Target, inhibitor of vertebrate lysozyme (Ivy) from Pedobacter: MSVNKYALILLLMVVFSFSSGYAQSKKRVLKPSSYDSKMNAHYDFDYLKRLNGKYPKEAQLLGNNALTRHLKVLLKDRFIFLKNTWAVETPIEIKNNIFQAWGCQQHNCDQTNFLIVVDLNKNVVYCGIKENGMIKTFSEDNSYNQELFDWSNRN

Starting design, a 68-residue minibinder: SDMAEIARRLIEIKARTDKADDETREKVRVLVENAMRAIEDTDDPARVARFFIRQMRQVLADGEAAQQ

The site had two main parts. The target's hydrophobic N-terminal stretch, from Val3 to Phe18, lay mostly against binder helices 1 and 2. A C-terminal patch, including the Ile135 to Ser139 strand, Tyr144, Leu148 and Phe149, met helix 3 and part of helix 2. All structures and outcomes here were computed, and none was measured. Each design was compared with its parent, the best design up to that point.

## Design 1: Phe51Glu

Phe51Glu appeared detrimental to predicted binding and was dropped. On helix 3, Phe51 had packed against the target's Tyr144, Leu148 and Phe149, whereas the glutamate variant could not be placed reliably. Burying a carboxylate among these nonpolar side chains was probably too costly.

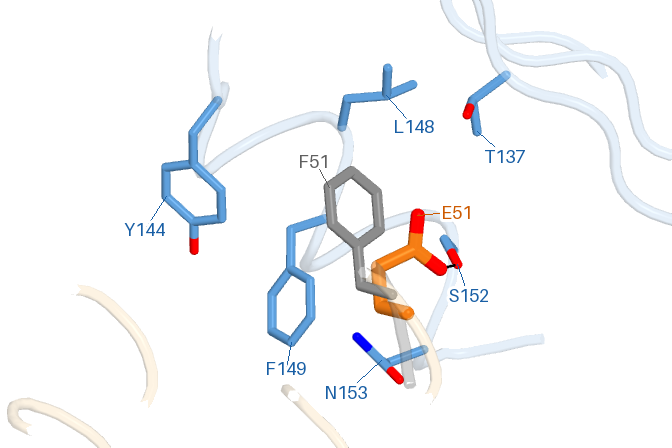
Phe51Glu near target Tyr144, Leu148 and Phe149, with the old side chain gray, the new one orange and target residues blue. Dashes in these pictures mark polar contacts in a single prediction; the description keeps to bonds found in a majority of the models.

## Design 2: Lys27Ser

With Lys27Ser applied, predicted binding was greatly enhanced, and this became the parent. Both side chains, on helix 2, only grazed the target's Asn142, and binder Arg54 lost its hydrogen bond to target Ser152. The contacts did not explain the gain.

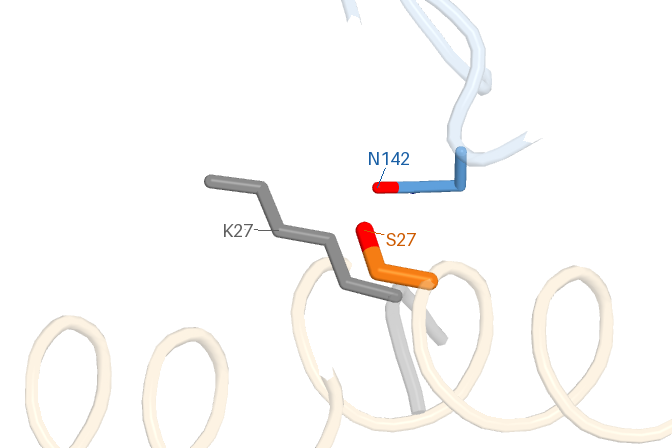
Lys27Ser beside target Asn142.

## Design 3: Glu40Ala/Asp62Glu

The predicted interface for Glu40Ala/Asp62Glu was better than the parent's, and both mutations were kept. Position 40, on helix 2, retained its hydrogen bond to target Lys5, which used the binder's backbone. On helix 3, Glu62 brushed target Phe138, where the shorter aspartate had made no steady contact. Neither mutation could be credited alone.

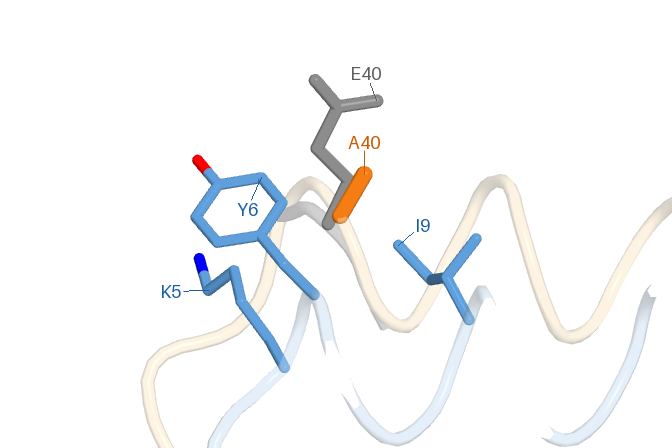
Glu40Ala with target Lys5, Tyr6 and Ile9.

## Design 4: Glu26Arg

Glu26Arg left the binder's predicted grip about as it was, and the parent stood. The charge reversal on helix 2 removed a salt bridge to target Arg28 and placed a positive charge near target Lys31. Both would normally be unfavorable, so electrostatics at this edge seemed to matter little.

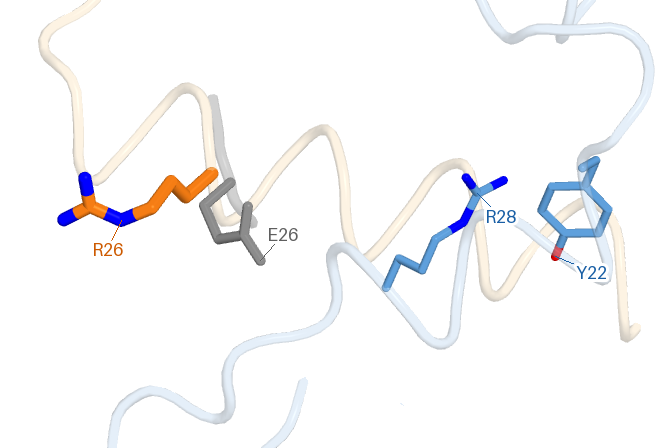
Glu26Arg near target Tyr22 and Arg28.

## Design 5: Gln58Arg

Gln58Arg appeared strongly detrimental to predicted binding and was discarded. From helix 3, Gln58 had packed against target Lys136 and hydrogen-bonded to the backbone of Thr137. Arginine only skimmed Thr137, and binder Arg54 lost contact with target Ile135. The neutral amide probably had a reach and bonding geometry suited to this strand.

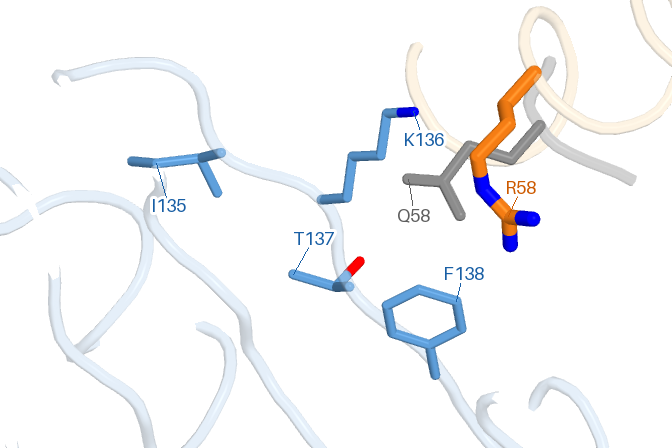
Gln58Arg along the target strand from Ile135 to Phe138.

## Design 6: Leu10Arg/Ile39Met

With Leu10Arg/Ile39Met applied, predicted binding was sharply reduced, and neither mutation was kept. Leu10 on helix 1 had rested on the target's Leu11, Leu12 and Phe16, and Ile39 on helix 2 against its Lys5, Leu8 and Ile9. The variant had no dependable bound arrangement. A charge facing the hydrophobic helix was the likelier cause, although methionine may also have fitted poorly.

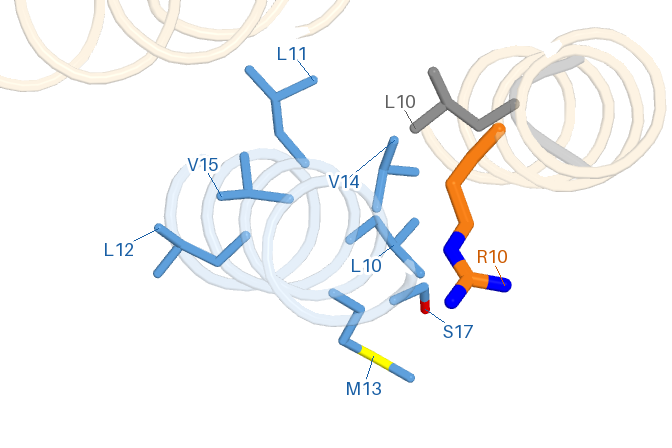
Leu10Arg against the target helix, including Leu11, Leu12 and Val15.

## Design 7: Ile39Ala/Phe52Lys

The predicted interface for Ile39Ala/Phe52Lys was far worse than that of the parent, which was retained. Again the binding geometry was uncertain. Alanine removed most of the side chain that had covered target Leu8 and Ile9, while lysine replaced a helix 3 ring that had packed on target Tyr144. Either loss of nonpolar packing might have been enough.

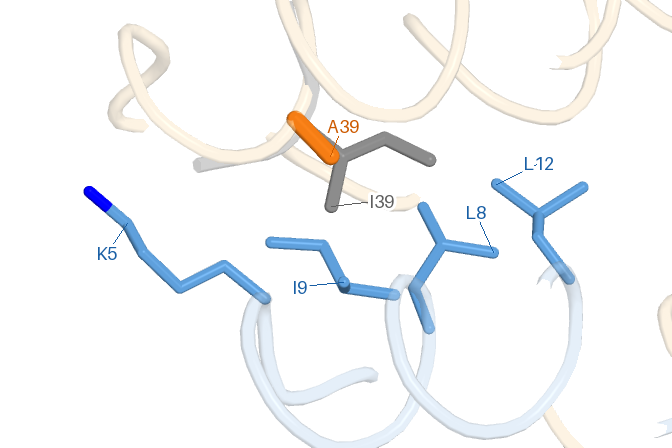
Ile39Ala facing target Lys5, Leu8, Ile9 and Leu12.

## Design 8: Arg47Lys

Arg47Lys tightened the predicted grip and was carried forward. Both residues, early in helix 3, packed against target Phe149, and both were positively charged. Lysine's slimmer tip may have fitted more easily beside the ring, but the contacts showed no clear reason.

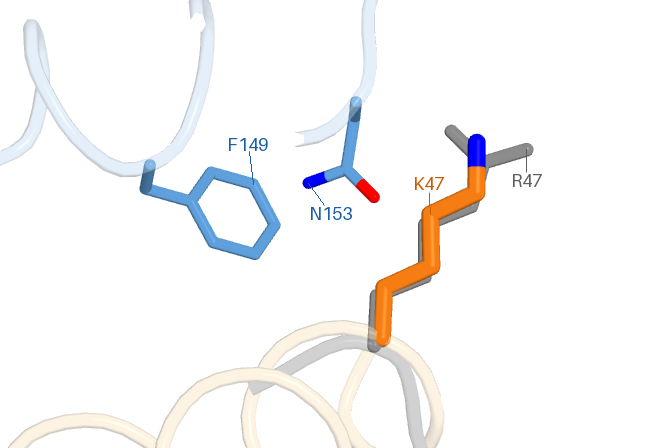
Arg47Lys beside target Phe149 and Asn153.

## Design 9: Arg25Lys

Arg25Lys appeared inconsequential for predicted binding and was not adopted. Neither side chain at this helix 2 position touched the target consistently, so a swap that preserved the charge presumably had little to disturb.

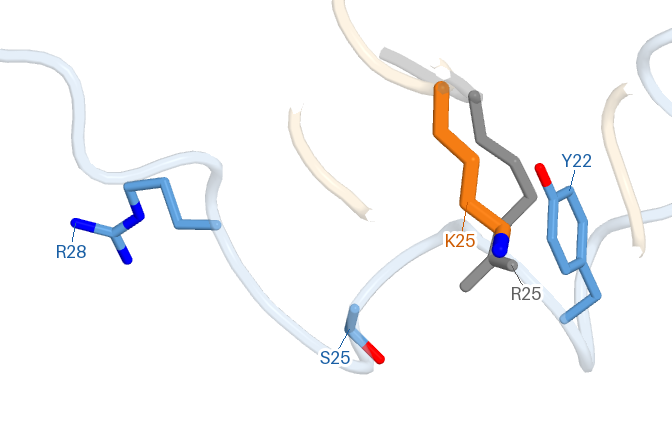
Arg25Lys with target Tyr22, Ser25 and Arg28.

## Design 10: Asp44Glu/Gln55Met

With Asp44Glu/Gln55Met applied, predicted binding was enhanced, and the pair entered the parent. Glu44, in the loop before helix 3, just reached target Phe149, whereas aspartate had no steady contact. Within helix 3, Gln55 had packed on and hydrogen-bonded to target Thr137; methionine packed on Ser139 instead. That hydrogen bond therefore seemed dispensable, although the gain could have come from either mutation.

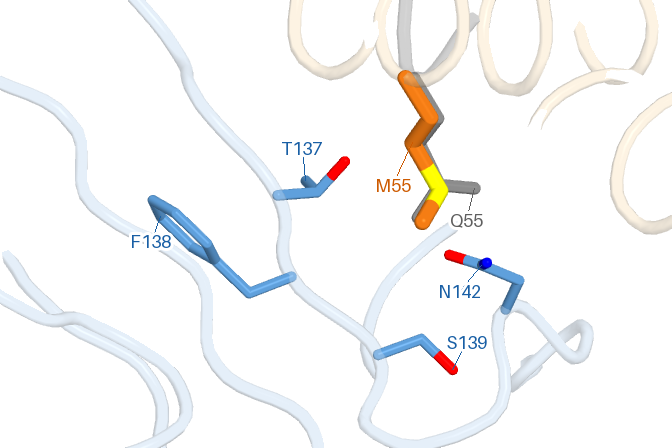
Gln55Met near target Thr137, Phe138, Ser139 and Asn142.

## Design 11: Thr42Asp/Gln58Glu

The predicted interface for Thr42Asp/Gln58Glu was much poorer than the parent's, and both were dropped. Loop residue 42 kept its backbone hydrogen bond to target Lys5. Glu58 still packed on target Lys136 and gained a salt bridge to Arg78, but lost the bond to the Thr137 backbone, as Arg58 had. Unlike glutamine, a carboxylate cannot donate a hydrogen bond. This shared loss suggested that the bond mattered, though Asp42 and the lost contact between binder Asp2 and target Val3 may have contributed.

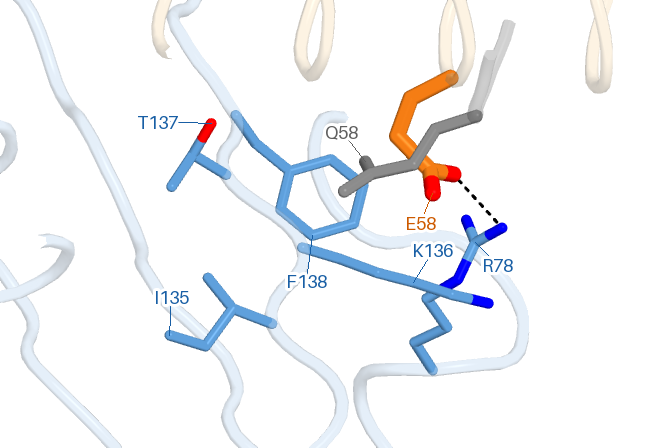
Gln58Glu with target Arg78, Lys136 and Thr137.

## Design 12: Ala40Leu/Lys47Arg

Ala40Leu/Lys47Arg kept the predicted grip roughly unchanged, so the parent remained. Leu40 preserved the backbone bond to target Lys5 and added packing on Tyr6 and Ile9, while Arg47 still lay on target Phe149. A salt bridge that binder Glu62 made to target Lys76 in the parent disappeared. Since lysine had earlier beaten arginine at 47, a benefit from leucine may have been cancelled by the reversion.

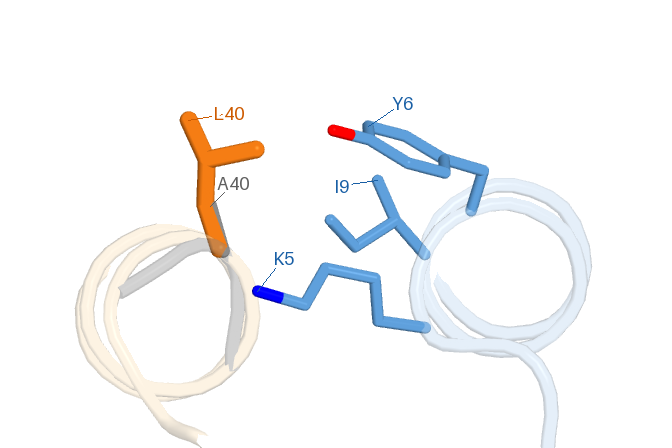
Ala40Leu with target Lys5, Tyr6 and Ile9.

## Design 13: Ala38Ile/Pro45Gln

Ala38Ile/Pro45Gln appeared neutral for predicted binding and was not kept. On helix 2, Ile38 packed on target Tyr144 as alanine had. At the start of helix 3, Gln45 kept proline's contact with target Lys5, added packing on Val3 and Leu8, and hydrogen-bonded to the Val3 backbone. Binder Met55 also reached target Thr137 and Phe138. The extra contacts brought no net gain.

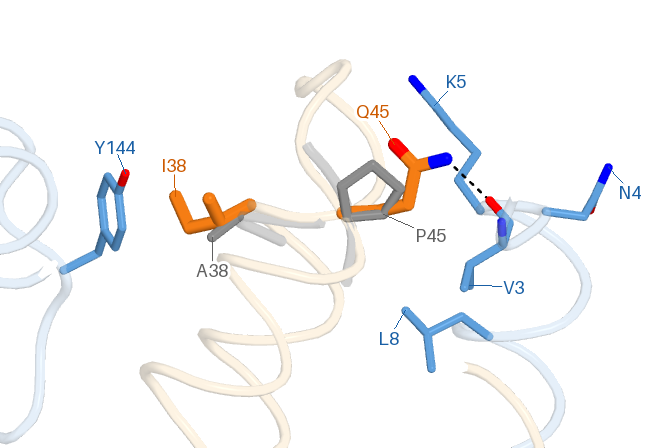
Pro45Gln and Ala38Ile with target Val3, Lys5, Leu8 and Tyr144.

## Design 14: Phe51Met

With Phe51Met applied, predicted binding was greatly reduced, and phenylalanine stayed. Methionine still touched the target's Tyr144, Leu148 and Phe149, but not Thr137 or Ser152, which the parent's ring also reached. Together with the glutamate result, this suggested that the pocket needed a broad, rigid ring as well as hydrophobicity.

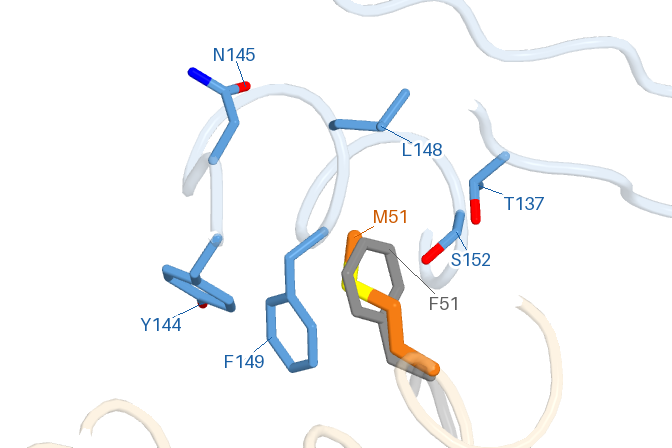
Phe51Met among target Thr137, Tyr144, Leu148, Phe149 and Ser152.

## Design 15: Ser27Thr

The predicted interface for Ser27Thr was about equal to the parent's, and serine was retained. Threonine likewise made only glancing contact with target Asn142, so the earlier gain may have come from removing the long, charged lysine. Binder Val48 gained contact with target Tyr144, and the Glu62 bridge to target Lys76 again vanished without evident net cost.

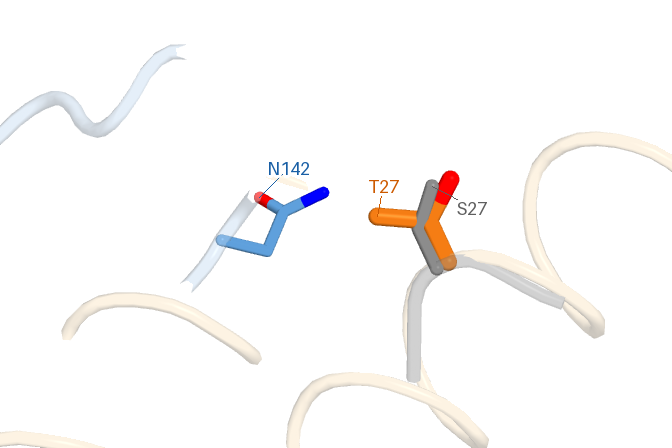
Ser27Thr beside target Asn142.

## Design 16: Arg54Ser

Arg54Ser left the predicted grip much the same and was not carried forward. Arginine had packed from helix 3 onto target Ile135, while serine made no lasting contact. As in design 2, a contact made by Arg54 seemed expendable.

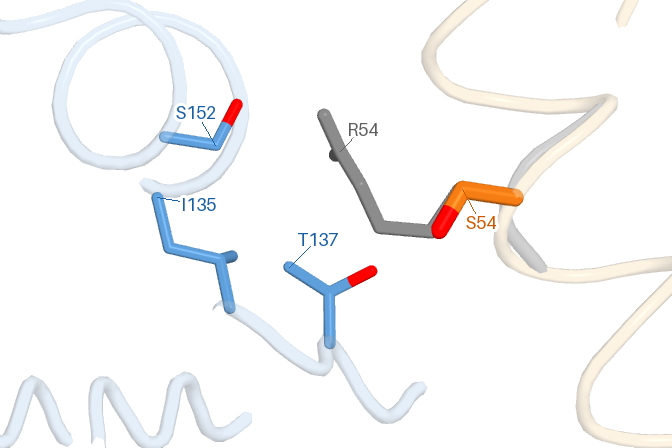
Arg54Ser near target Ile135, Thr137 and Ser152.

## Design 17: Met55Leu

Met55Leu appeared detrimental to predicted binding, so methionine stayed. Leucine packed on target Thr137 instead of Ser139, and the binder also lost Arg29's contact with target Phe18 and Glu62's bridge to target Lys76. Methionine's longer, unbranched chain may have followed the strand better.

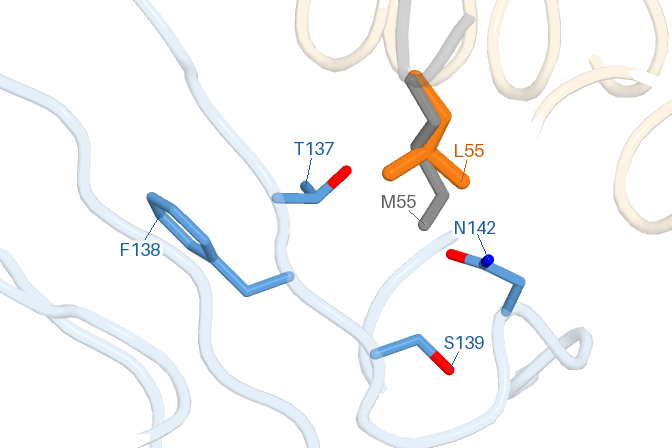
Met55Leu near target Thr137, Phe138, Ser139 and Asn142.

## Design 18: Ala38Leu/Ala46Lys

With Ala38Leu/Ala46Lys applied, predicted binding fell steeply, and both were discarded. Leu38 still packed on target Tyr144. On helix 3, Ala46 had sat against target Val3, whereas lysine only brushed Leu8. Binder Asp2 and Met3 also lost Val3, while Ile6 and Pro45 picked up Leu8. Lysine may have displaced the target's N-terminus. Isoleucine had been tolerated at 38 in design 13, but a penalty from leucine could not be excluded.

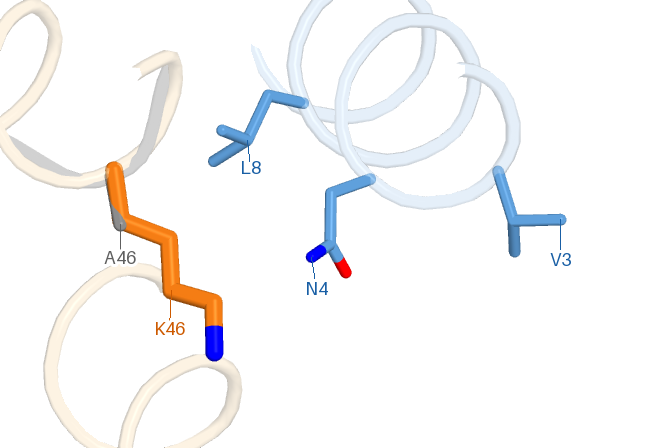
Ala46Lys near target Val3, Asn4 and Leu8.

## Final design and site preferences

Design 10 was the best overall, carrying Lys27Ser/Glu40Ala/Asp44Glu/Arg47Lys/Gln55Met/Asp62Glu. Its predicted binding was far better than the starting design's, with a confidently modelled interface.

Final sequence: SDMAEIARRLIEIKARTDKADDETRESVRVLVENAMRAIADTDEPAKVARFFIRMMRQVLAEGEAAQQ

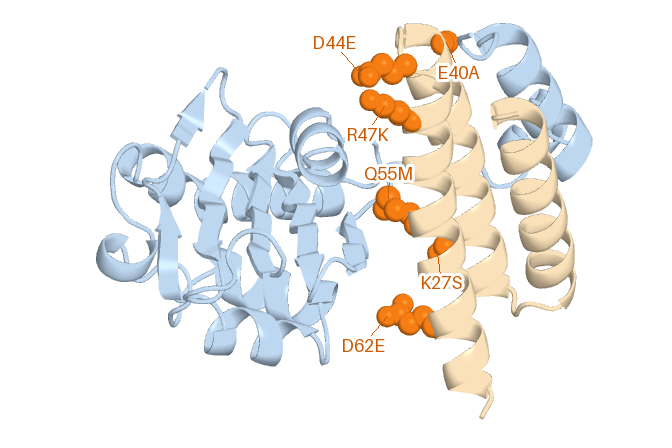
The final complex, with the target pale blue, the binder pale orange and side chains that differ from the start as orange spheres.

The predictions favored nonpolar cover for the target's N-terminal stretch, supplied by binder Leu10 and Ile39 and the untested Val32 and Met36, with a small residue at 46 beside target Val3. Positions 10, 39 and 46, like Phe52 against target Tyr144, were changed only in paired mutations, so their individual importance remained uncertain.

At the C-terminal patch, the clearest preferences were for an aromatic ring at binder position 51 and glutamine at 58, bonded to the target's Thr137 backbone. Methionine was favored over leucine at 55, lysine over arginine at 47, and a small polar residue over lysine at 27. Positions 25, 26 and 54 tolerated the mutations tried. The predictions argued against putting charges into the nonpolar contacts, shrinking the large hydrophobic side chains, or trading the backbone hydrogen bond of Gln58 for a salt bridge.